# Mutations in a nanobody designed against DNA polymerase III subunit chi

The target is DNA polymerase III subunit chi from Agaribacter.

Target sequence: MPSQVIFHELDASVDDAAAILSLAIALIEQGFDAKRYTTVVCADKAQAEAVDELLWQNPADRFIPHALYGEGDDKPVPVEIIWQQALSSGGKIRNRRLIVNMSMEMIENFHQIECIHDFVPSDTTEKANARARYANYKNAQCNMSFNKAKSN

Starting nanobody, numbered sequentially rather than by an antibody scheme: EVQLVESGGGLVQPGGSLRLSCAASGRTSGIKAMAWFRQAPGQEREFVAGINLSTGSTLYADSVRGRFTNSRDNSKNTLYLQMNSLRAEDTAVYYCAAQYVDPSDDRIRSEDGLYWGQGTLVTVSS

Predicted starting complex, target first:
Amino acid sequence: MPSQVIFHELDASVDDAAAILSLAIALIEQGFDAKRYTTVVCADKAQAEAVDELLWQNPADRFIPHALYGEGDDKPVPVEIIWQQALSSGGKIRNRRLIVNMSMEMIENFHQIECIHDFVPSDTTEKANARARYANYKNAQCNMSFNKAKSN
Amino acid sequence: EVQLVESGGGLVQPGGSLRLSCAASGRTSGIKAMAWFRQAPGQEREFVAGINLSTGSTLYADSVRGRFTNSRDNSKNTLYLQMNSLRAEDTAVYYCAAQYVDPSDDRIRSEDGLYWGQGTLVTVSS
Repeated sequence: MPSQVIFHELDASVDDAAAILSLAIALIEQGFDAKRYTTVVCADKAQAEAVDELLWQNPADRFIPHALYGEGDDKPVPVEIIWQQALSSGGKIRNRRLIVNMSMEMIENFHQIECIHDFVPSDTTEKANARARYANYKNAQCNMSFNKAKSN
Repeated sequence: EVQLVESGGGLVQPGGSLRLSCAASGRTSGIKAMAWFRQAPGQEREFVAGINLSTGSTLYADSVRGRFTNSRDNSKNTLYLQMNSLRAEDTAVYYCAAQYVDPSDDRIRSEDGLYWGQGTLVTVSS
């Protein structure tokens, strides 16, 4: 089966970083409800720590099991959070079911991943970068989808 | 499965202290994290304090940072919340929660996820 890659276009009326974070939490919840192990790939450690902190608190009635790279033991957890530098230093994406890609970079070995969520920010440069990722996944024969994210 | 029982709630004057306890029983080896949440009348449930059981790392809501302390006993089956310098705004039902993950494979099981206690009432009033 080809990898599924879904791009979520952000609403231009909000801060991109906040909108991506809000959508990522919703996608993580959807993945957990669907019983799919999820890896969140962040651009840097600070972003990864922000996701980790938010999952303690949101959704407030869910308390979704999660672990930041380097904090857990070797046992799997439903949501694992990692960032690009950790990946380049020997870290790995352990579960290949679902990725929420907040890094604004291509996911390495994406053919091994069942489903990737990616984002199209409103910033002109980052929008162009996201569309280049879209084209690269499409040229690699991934199963492409495109959604417009709704505000509020 | 995991069962959580809170205790230690009660009536206390502003500026006072209380210590809440949460006893975990059942399949406790799968508990990855524990936390306290609270819900005041007419409010949404909100996070108060959490602890990662693998690392001992703690996280506190801004509204309680410096006043509340999470800790656990050596058996790791009981979570405590020491609440100091209590304010009227801390009045709420306090719930213990546990993140449970079956450690046997990489599949999410129906029993994985969230377990809650029944809650213990804390009233801060003069």

All structures and binding effects described here are computed predictions, not measurements.

## Gln99→Asn

In the starting design, which is the first parent, CDR3 residue Gln99 lies against target Phe63, Ile64 and Pro65 and hydrogen-bonds to the Ile64 backbone. Placing Asn here unfavorably shifts predicted binding. No reliable complex emerges, but an amide held one methylene closer to the main chain may fall short of the target backbone.

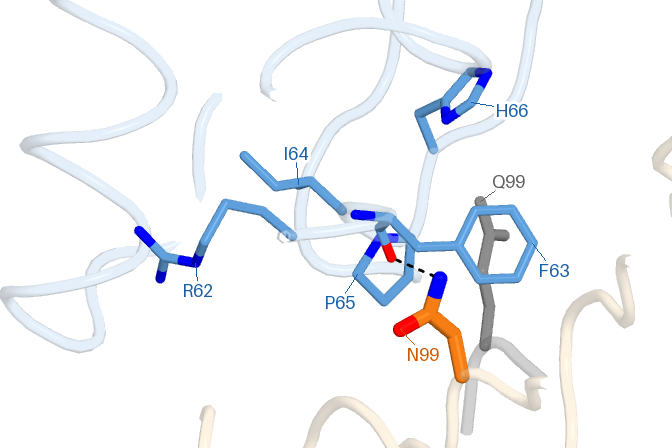
Gln99→Asn beside target Phe63, Ile64 and Pro65, with the old side chain gray, the new one orange and target residues blue. These views use one predicted model apiece and draw its polar contacts as dashes; the description keeps to bonds found in a majority of the models.

## Ile51→Val/Ala98→Lys

Ile51 in CDR2 grazes target Trp56, and Ala98 in CDR3 grazes target Phe63. The variant is predicted to engage the target far less strongly than the parent. Its placement is uncertain. A long, charged lysine may fit poorly at the base of CDR3, although the two mutations are not separated here.

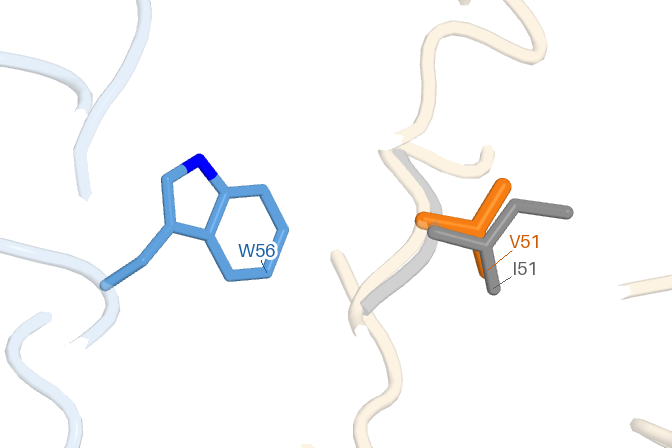
Ile51→Val near target Trp56.

## Ala98→Met/Val101→Trp

In CDR3, Ala98 has marginal contact with target Phe63, while Val101 rests on target Pro65 and Pro78. Under these mutations, predicted affinity moves downward. Both add considerable bulk, so crowding is plausible, but there is no dependable bound structure to confirm it.

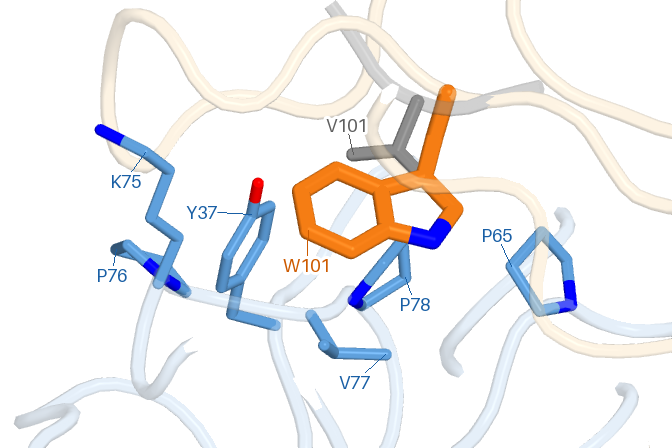
Val101→Trp near target Pro65, Val77 and Pro78.

## Ala33→Tyr/Leu59→Ile

Ala33 in CDR1 and Leu59 in CDR2 both contact target Trp56, and Leu59 also meets target Glu53. The computed outcome is a large loss of binding. The new contacts cannot be assigned with confidence. Tyrosine may be too large for the space beside Trp56, or the β-branched isoleucine may disturb the packing there.

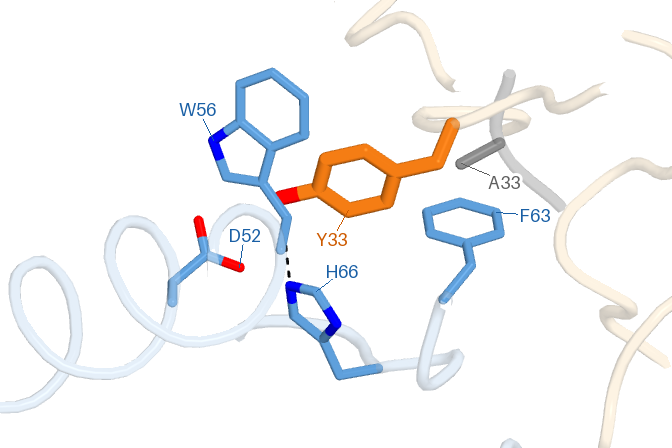
Ala33→Tyr among target Asp52, Trp56, Phe63 and His66.

## Pro103→Val/Gly113→Pro

These CDR3 residues only brush the target, Pro103 at Lys75 and Gly113 at Phe32 and Pro65. With both mutations, the binder is predicted to rank far below the parent. It finds no well-defined position on the target. Removing one proline and substituting another for glycine could reshape the loop.

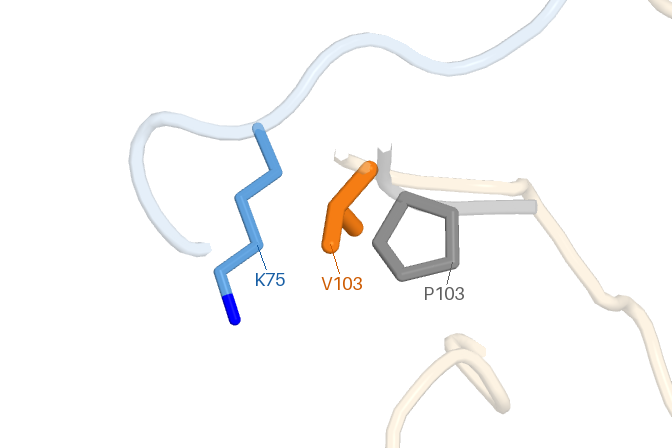
Pro103→Val next to target Lys75.

## Ala33→Gln/Ser57→Arg

Ala33 in CDR1 touches target Trp56, whereas Ser57 in CDR2 has no persistent partner. Against the target, the variant performs better than the parent in the predictions and becomes the new parent.

Gln33 keeps the Trp56 contact and hydrogen-bonds to the backbone of target His66. Arg57 forms salt bridges with target Asp52 and Glu71. Satisfying a backbone group and complementing an acidic patch could both help, and neither mutation can be credited alone.

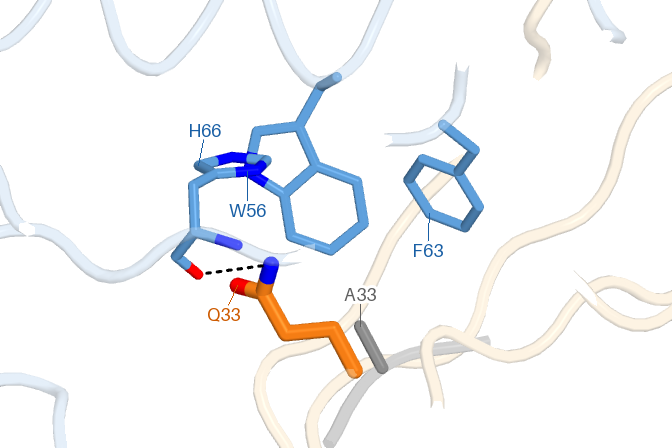
Ala33→Gln with target Trp56, Phe63 and His66.

## Asn52→Ile/Leu114→Asp

In this parent, CDR2 residue Asn52 hydrogen-bonds to the backbone of target Glu71, and CDR3 residue Leu114 leans on target Asp61 and Phe63. Introducing the pair produces a large favorable shift in predicted binding, and both mutations are carried forward.

Ile52 lies against target Trp56 and Glu71, while binder Ser54 takes over the bond to the Glu71 backbone. Asp114 contacts target Arg62 and Phe63 and hydrogen-bonds to the Phe63 backbone. The gain may reflect nonpolar cover for Trp56, a more suitable polar group beside Arg62, or both.

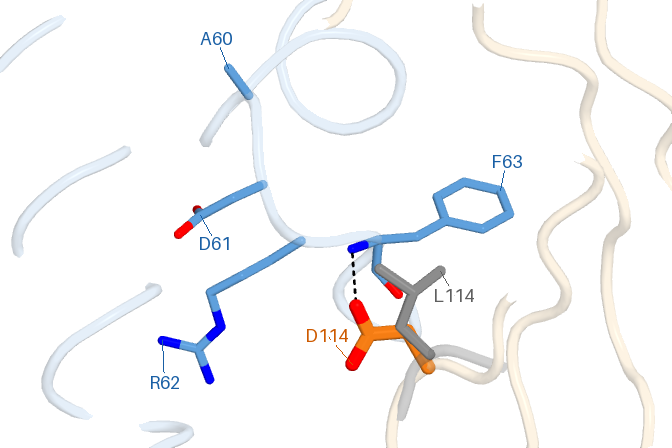
Leu114→Asp alongside target Asp61, Arg62 and Phe63.

## Ile52→Tyr

Ile52 in CDR2 offers a purely aliphatic side chain to target Trp56 and Glu71. The tyrosine variant is predicted to engage the target more strongly and replaces the parent.

Tyr52 retains those contacts, reaches target Asp52 and Ala67, and hydrogen-bonds to the Asp52 side chain and the target Leu68 backbone. Binder Ser54 moves its hydrogen bond to the backbone of target Gly72. The ring probably preserves nonpolar packing while delivering a hydroxyl to polar groups that isoleucine cannot satisfy.

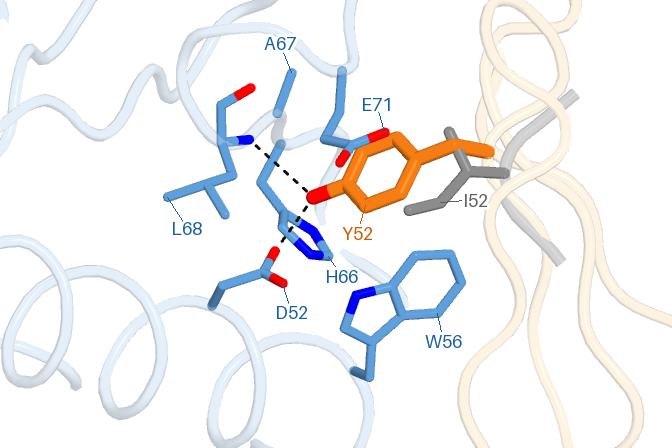
Ile52→Tyr amid target Asp52, Trp56, Ala67, Leu68 and Glu71.

## Ala35→Ser/Arg107→Gly

Ala35 in CDR1 sits against target Trp56 and Phe63, and Arg107 in CDR3 skims target Tyr37. Modelled affinity falls under these mutations.

Ser35 meets the same aromatic rings and Gly107 remains peripheral, but the backbone of binder Asp105 loses its hydrogen bond to target Lys75. A hydroxyl may be costly in this nonpolar setting, or glycine may loosen CDR3.

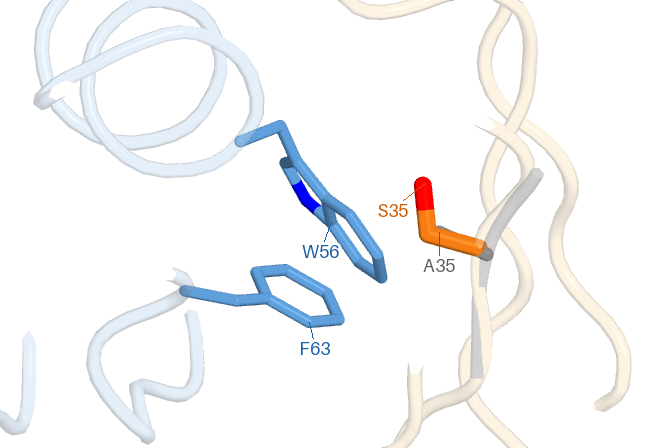
Ala35→Ser beside target Trp56 and Phe63.

## Tyr52→Leu

Binder Tyr52 contacts target Trp56, Ala67 and Glu71 and hydrogen-bonds to target Asp52 and Leu68. The predicted result of substituting leucine is a loss of binding. Leu52 touches only Trp56 and Glu71, as isoleucine does, which suggests that aliphatic packing cannot replace tyrosine's reach and hydrogen bonding.

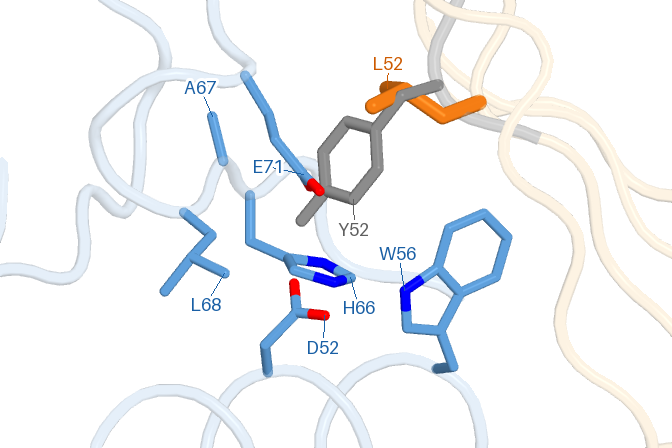
Tyr52→Leu with target Asp52, Trp56, Leu68 and Glu71.

## Ile51→Val/Ile108→Leu

Ile51 in CDR2 scarcely reaches target Trp56, while Ile108 in CDR3 nestles among target Phe32, Lys35, Arg36, Tyr37 and Pro78. With these mutations, the binder is expected to rank alongside the parent, which is retained.

Leu108 keeps the same neighbors and Val51 stays marginal, so this patch seems to accept either leucine or isoleucine. The tolerance of Val51 also hints that Lys98 drives the earlier Ile51→Val/Ala98→Lys loss, although the parents differ.

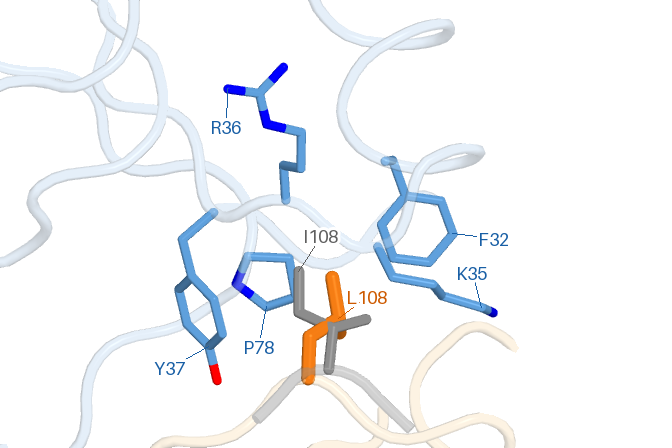
Ile108→Leu among target Phe32, Lys35, Arg36, Tyr37 and Pro78.

## Gln99→Glu/Pro103→Asp

In CDR3, Gln99 runs along target Phe63 to Pro65 and now hydrogen-bonds to the Ile64 and His66 backbones and the His66 side chain. Pro103 lightly touches target Lys75. In the predictions, the variant performs far worse than the parent.

Glu99 keeps the His66 bonds but loses the one to Ile64, plausibly because a carboxylate cannot donate to a backbone carbonyl. Asp103 settles against Lys75, yet the backbones of binder Asp105 and Asp106 lose their bonds to target Lys75 and Tyr37. A disturbed loop may therefore contribute as well.

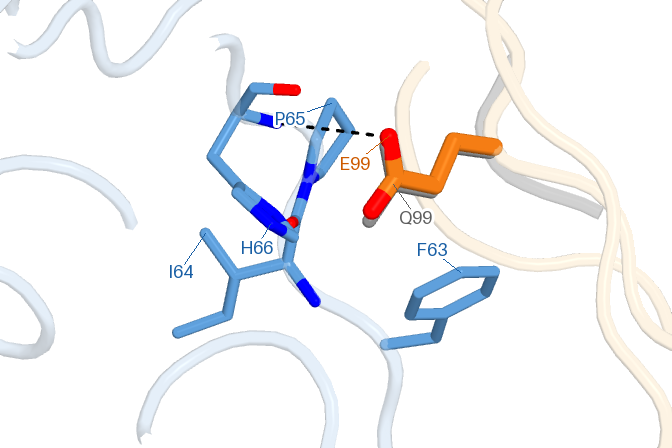
Gln99→Glu along target Phe63, Ile64, Pro65 and His66.

## Tyr100→Val/Asp112→Ile

Both CDR3 residues make only slight contact, Tyr100 with target Pro65 and Asp112 with target Phe32. Placed in the parent, the mutations shift computed binding unfavorably.

Ile112 reaches target Pro78 and Val100 remains peripheral. However, binder Val101 loses its packing with target Pro65 and Pro78, and binder Asp105 its bond to target Lys75. One or both original residues may support the shape of the loop.

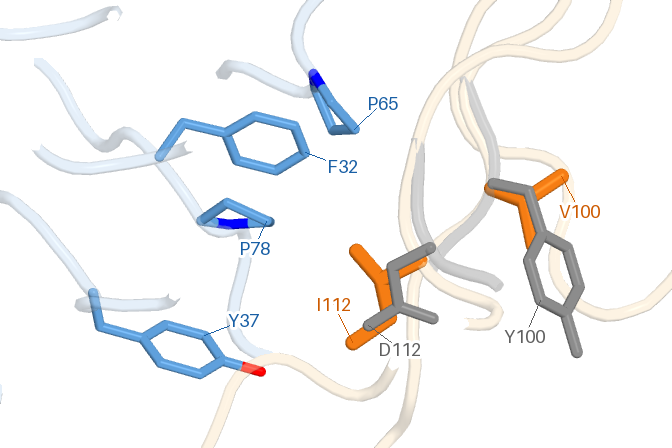
Tyr100→Val and Asp112→Ile near target Phe32, Pro65 and Pro78.

## Gln33→Arg/Tyr52→Arg

Gln33 in CDR1 and Tyr52 in CDR2 both adjoin target Trp56, the former bonding to target His66 and the latter to target Asp52 and Leu68. The variant is modelled as engaging the target less strongly than the parent.

Arg33 keeps the His66 backbone bond and forms salt bridges with target Asp52 and Glu71, while Arg52 pairs with target Glu71 and Asp73. These ion pairs apparently fail to offset the loss of tyrosine's interactions, or the cost of clustering positive charges near binder Arg57.

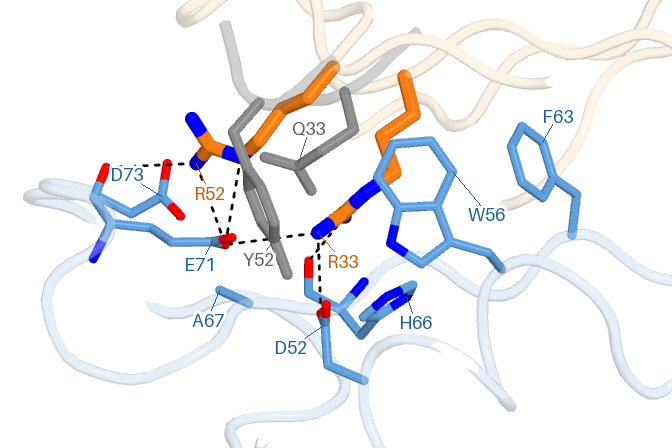
Gln33→Arg and Tyr52→Arg with target Asp52, Trp56, His66, Glu71 and Asp73.

## Ile51→Leu/Tyr52→Trp

In CDR2, Ile51 is at the fringe of target Trp56, while Tyr52 lies against that ring and bonds to target Asp52 and Leu68. Under this pair, predicted affinity drops sharply.

Leu51 stays marginal, and Trp52 contacts only target Trp56 and Glu71. Binder Ser54 and Thr55 also lose their hydrogen bonds to the target. The larger indole probably cannot reproduce tyrosine's polar geometry, though Leu51 may share responsibility.

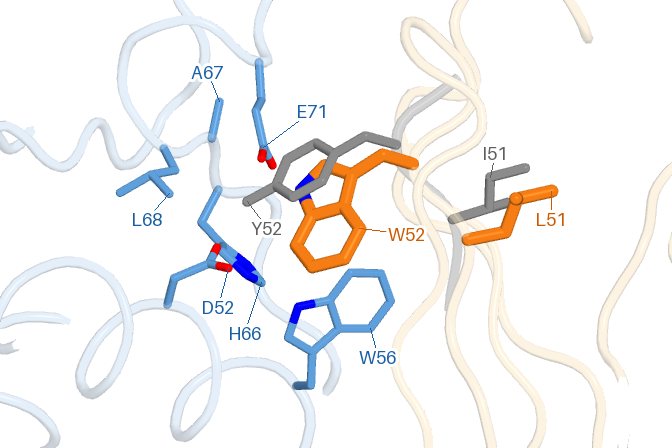
Ile51→Leu and Tyr52→Trp near target Asp52, Trp56, Leu68 and Glu71.

## Tyr52→Phe

This mutation removes only the hydroxyl of binder Tyr52, the residue that bonds to target Asp52 and the Leu68 backbone. The predicted outcome is a large loss of binding.

Phe52 still meets target Trp56 and Glu71, but those hydrogen bonds disappear, as does the one from binder Thr55 to Glu71. This points to the hydroxyl as the source of tyrosine's advantage. The contacts do not explain why phenylalanine costs more than leucine.

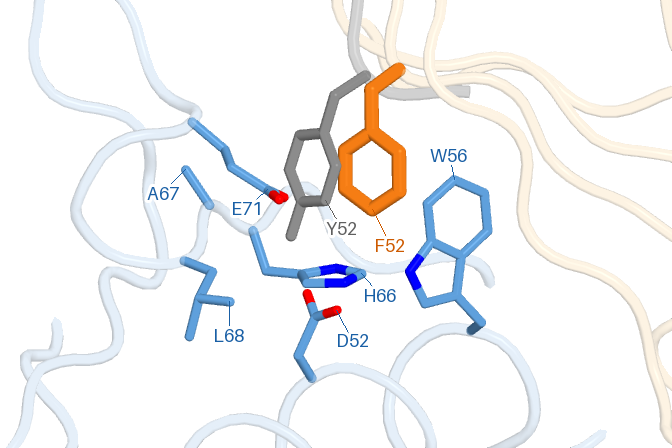
Tyr52→Phe amid target Asp52, Trp56, Leu68 and Glu71.

## Val101→Tyr/Arg107→Lys

In CDR3, Val101 rests against target Pro65, Val77 and Pro78, and Arg107 just reaches target Tyr37. With both mutations, the binder is predicted to rank level with the parent, which stays in place.

The new residues keep the same partners. Binder Pro103 gains contact with target Lys75, while some contacts elsewhere lapse. The proline-rich surface appears to accommodate a larger side chain without evident benefit.

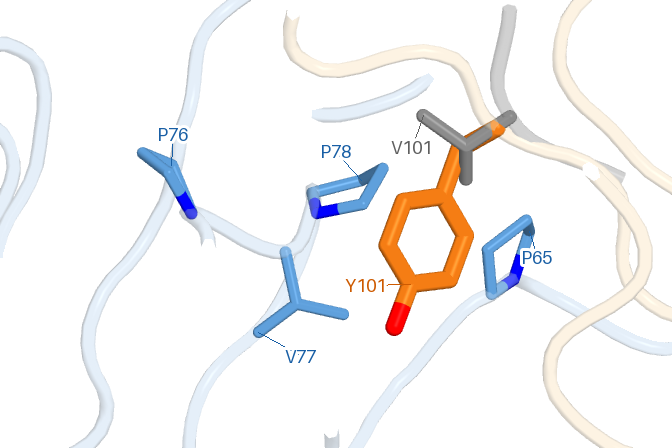
Val101→Tyr against target Pro65, Val77 and Pro78.

## Lys32→Tyr/Thr55→Gly

Lys32 in CDR1 forms a salt bridge with target Asp73 and touches target Val77, and Thr55 in CDR2 hydrogen-bonds to target Glu71. The variant's predicted performance is on par with the parent's, and it is not carried forward.

Tyr32 lies against target Ala67 and Val77, Gly55 makes no lasting contact, and binder Tyr52 loses its Ala67 contact and Leu68 bond. New aromatic packing may balance these losses, or the lost interactions may contribute little.

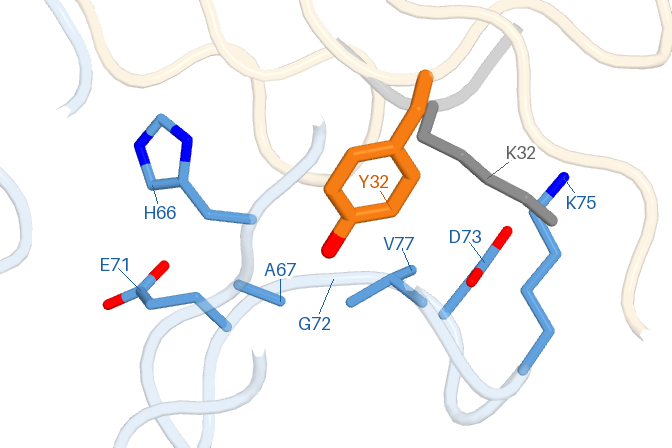
Lys32→Tyr near target Ala67, Asp73 and Val77.

## The final design and what the target favors

The best design is Ala33→Gln/Asn52→Tyr/Ser57→Arg/Leu114→Asp. It is predicted to bind far better than the starting nanobody, and its interface is modelled with confidence.

Final sequence: EVQLVESGGGLVQPGGSLRLSCAASGRTSGIKQMAWFRQAPGQEREFVAGIYLSTGRTLYADSVRGRFTNSRDNSKNTLYLQMNSLRAEDTAVYYCAAQYVDPSDDRIRSEDGDYWGQGTLVTVSS

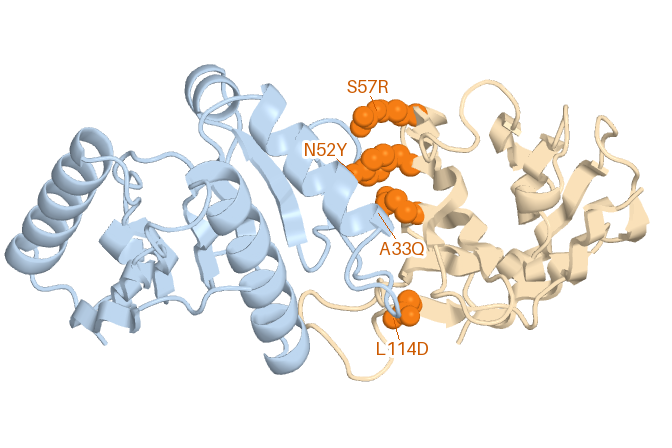
The final complex, with the target pale blue, the binder pale orange and side chains that differ from the start as orange spheres.

The predictions favor a binder that covers target Trp56 and Phe63 with nonpolar side chains, here Ala35, Phe37, Phe47, Leu59 and Ala97, and hydrogen-bonds to the adjacent target backbone through Gln33 and Gln99. The clearest preference is for tyrosine at binder position 52, with its ring on Trp56 and its hydroxyl reaching target Asp52. Arg57 facing the target's acidic patch and Asp114 beside target Arg62 also belong to favored variants, although, like Gln33, neither is tested alone.

In CDR3, isoleucine or leucine at position 108 suits the target patch around Phe32 and Tyr37, and valine or tyrosine at 101 suits target Pro65 and Pro78. Binder positions 32 and 55 also appear to allow some change.

The predictions disfavor replacing Tyr52, even with another aromatic residue, and shortening Gln99. Paired mutations suggest further caution about an acid at 99, tyrosine or arginine at 33, serine at 35, long side chains at 98, and changes to residues that may shape CDR3. Extra salt bridges alone do not ensure better predicted binding, which seems to depend more on close packing combined with well-placed hydrogen bonds.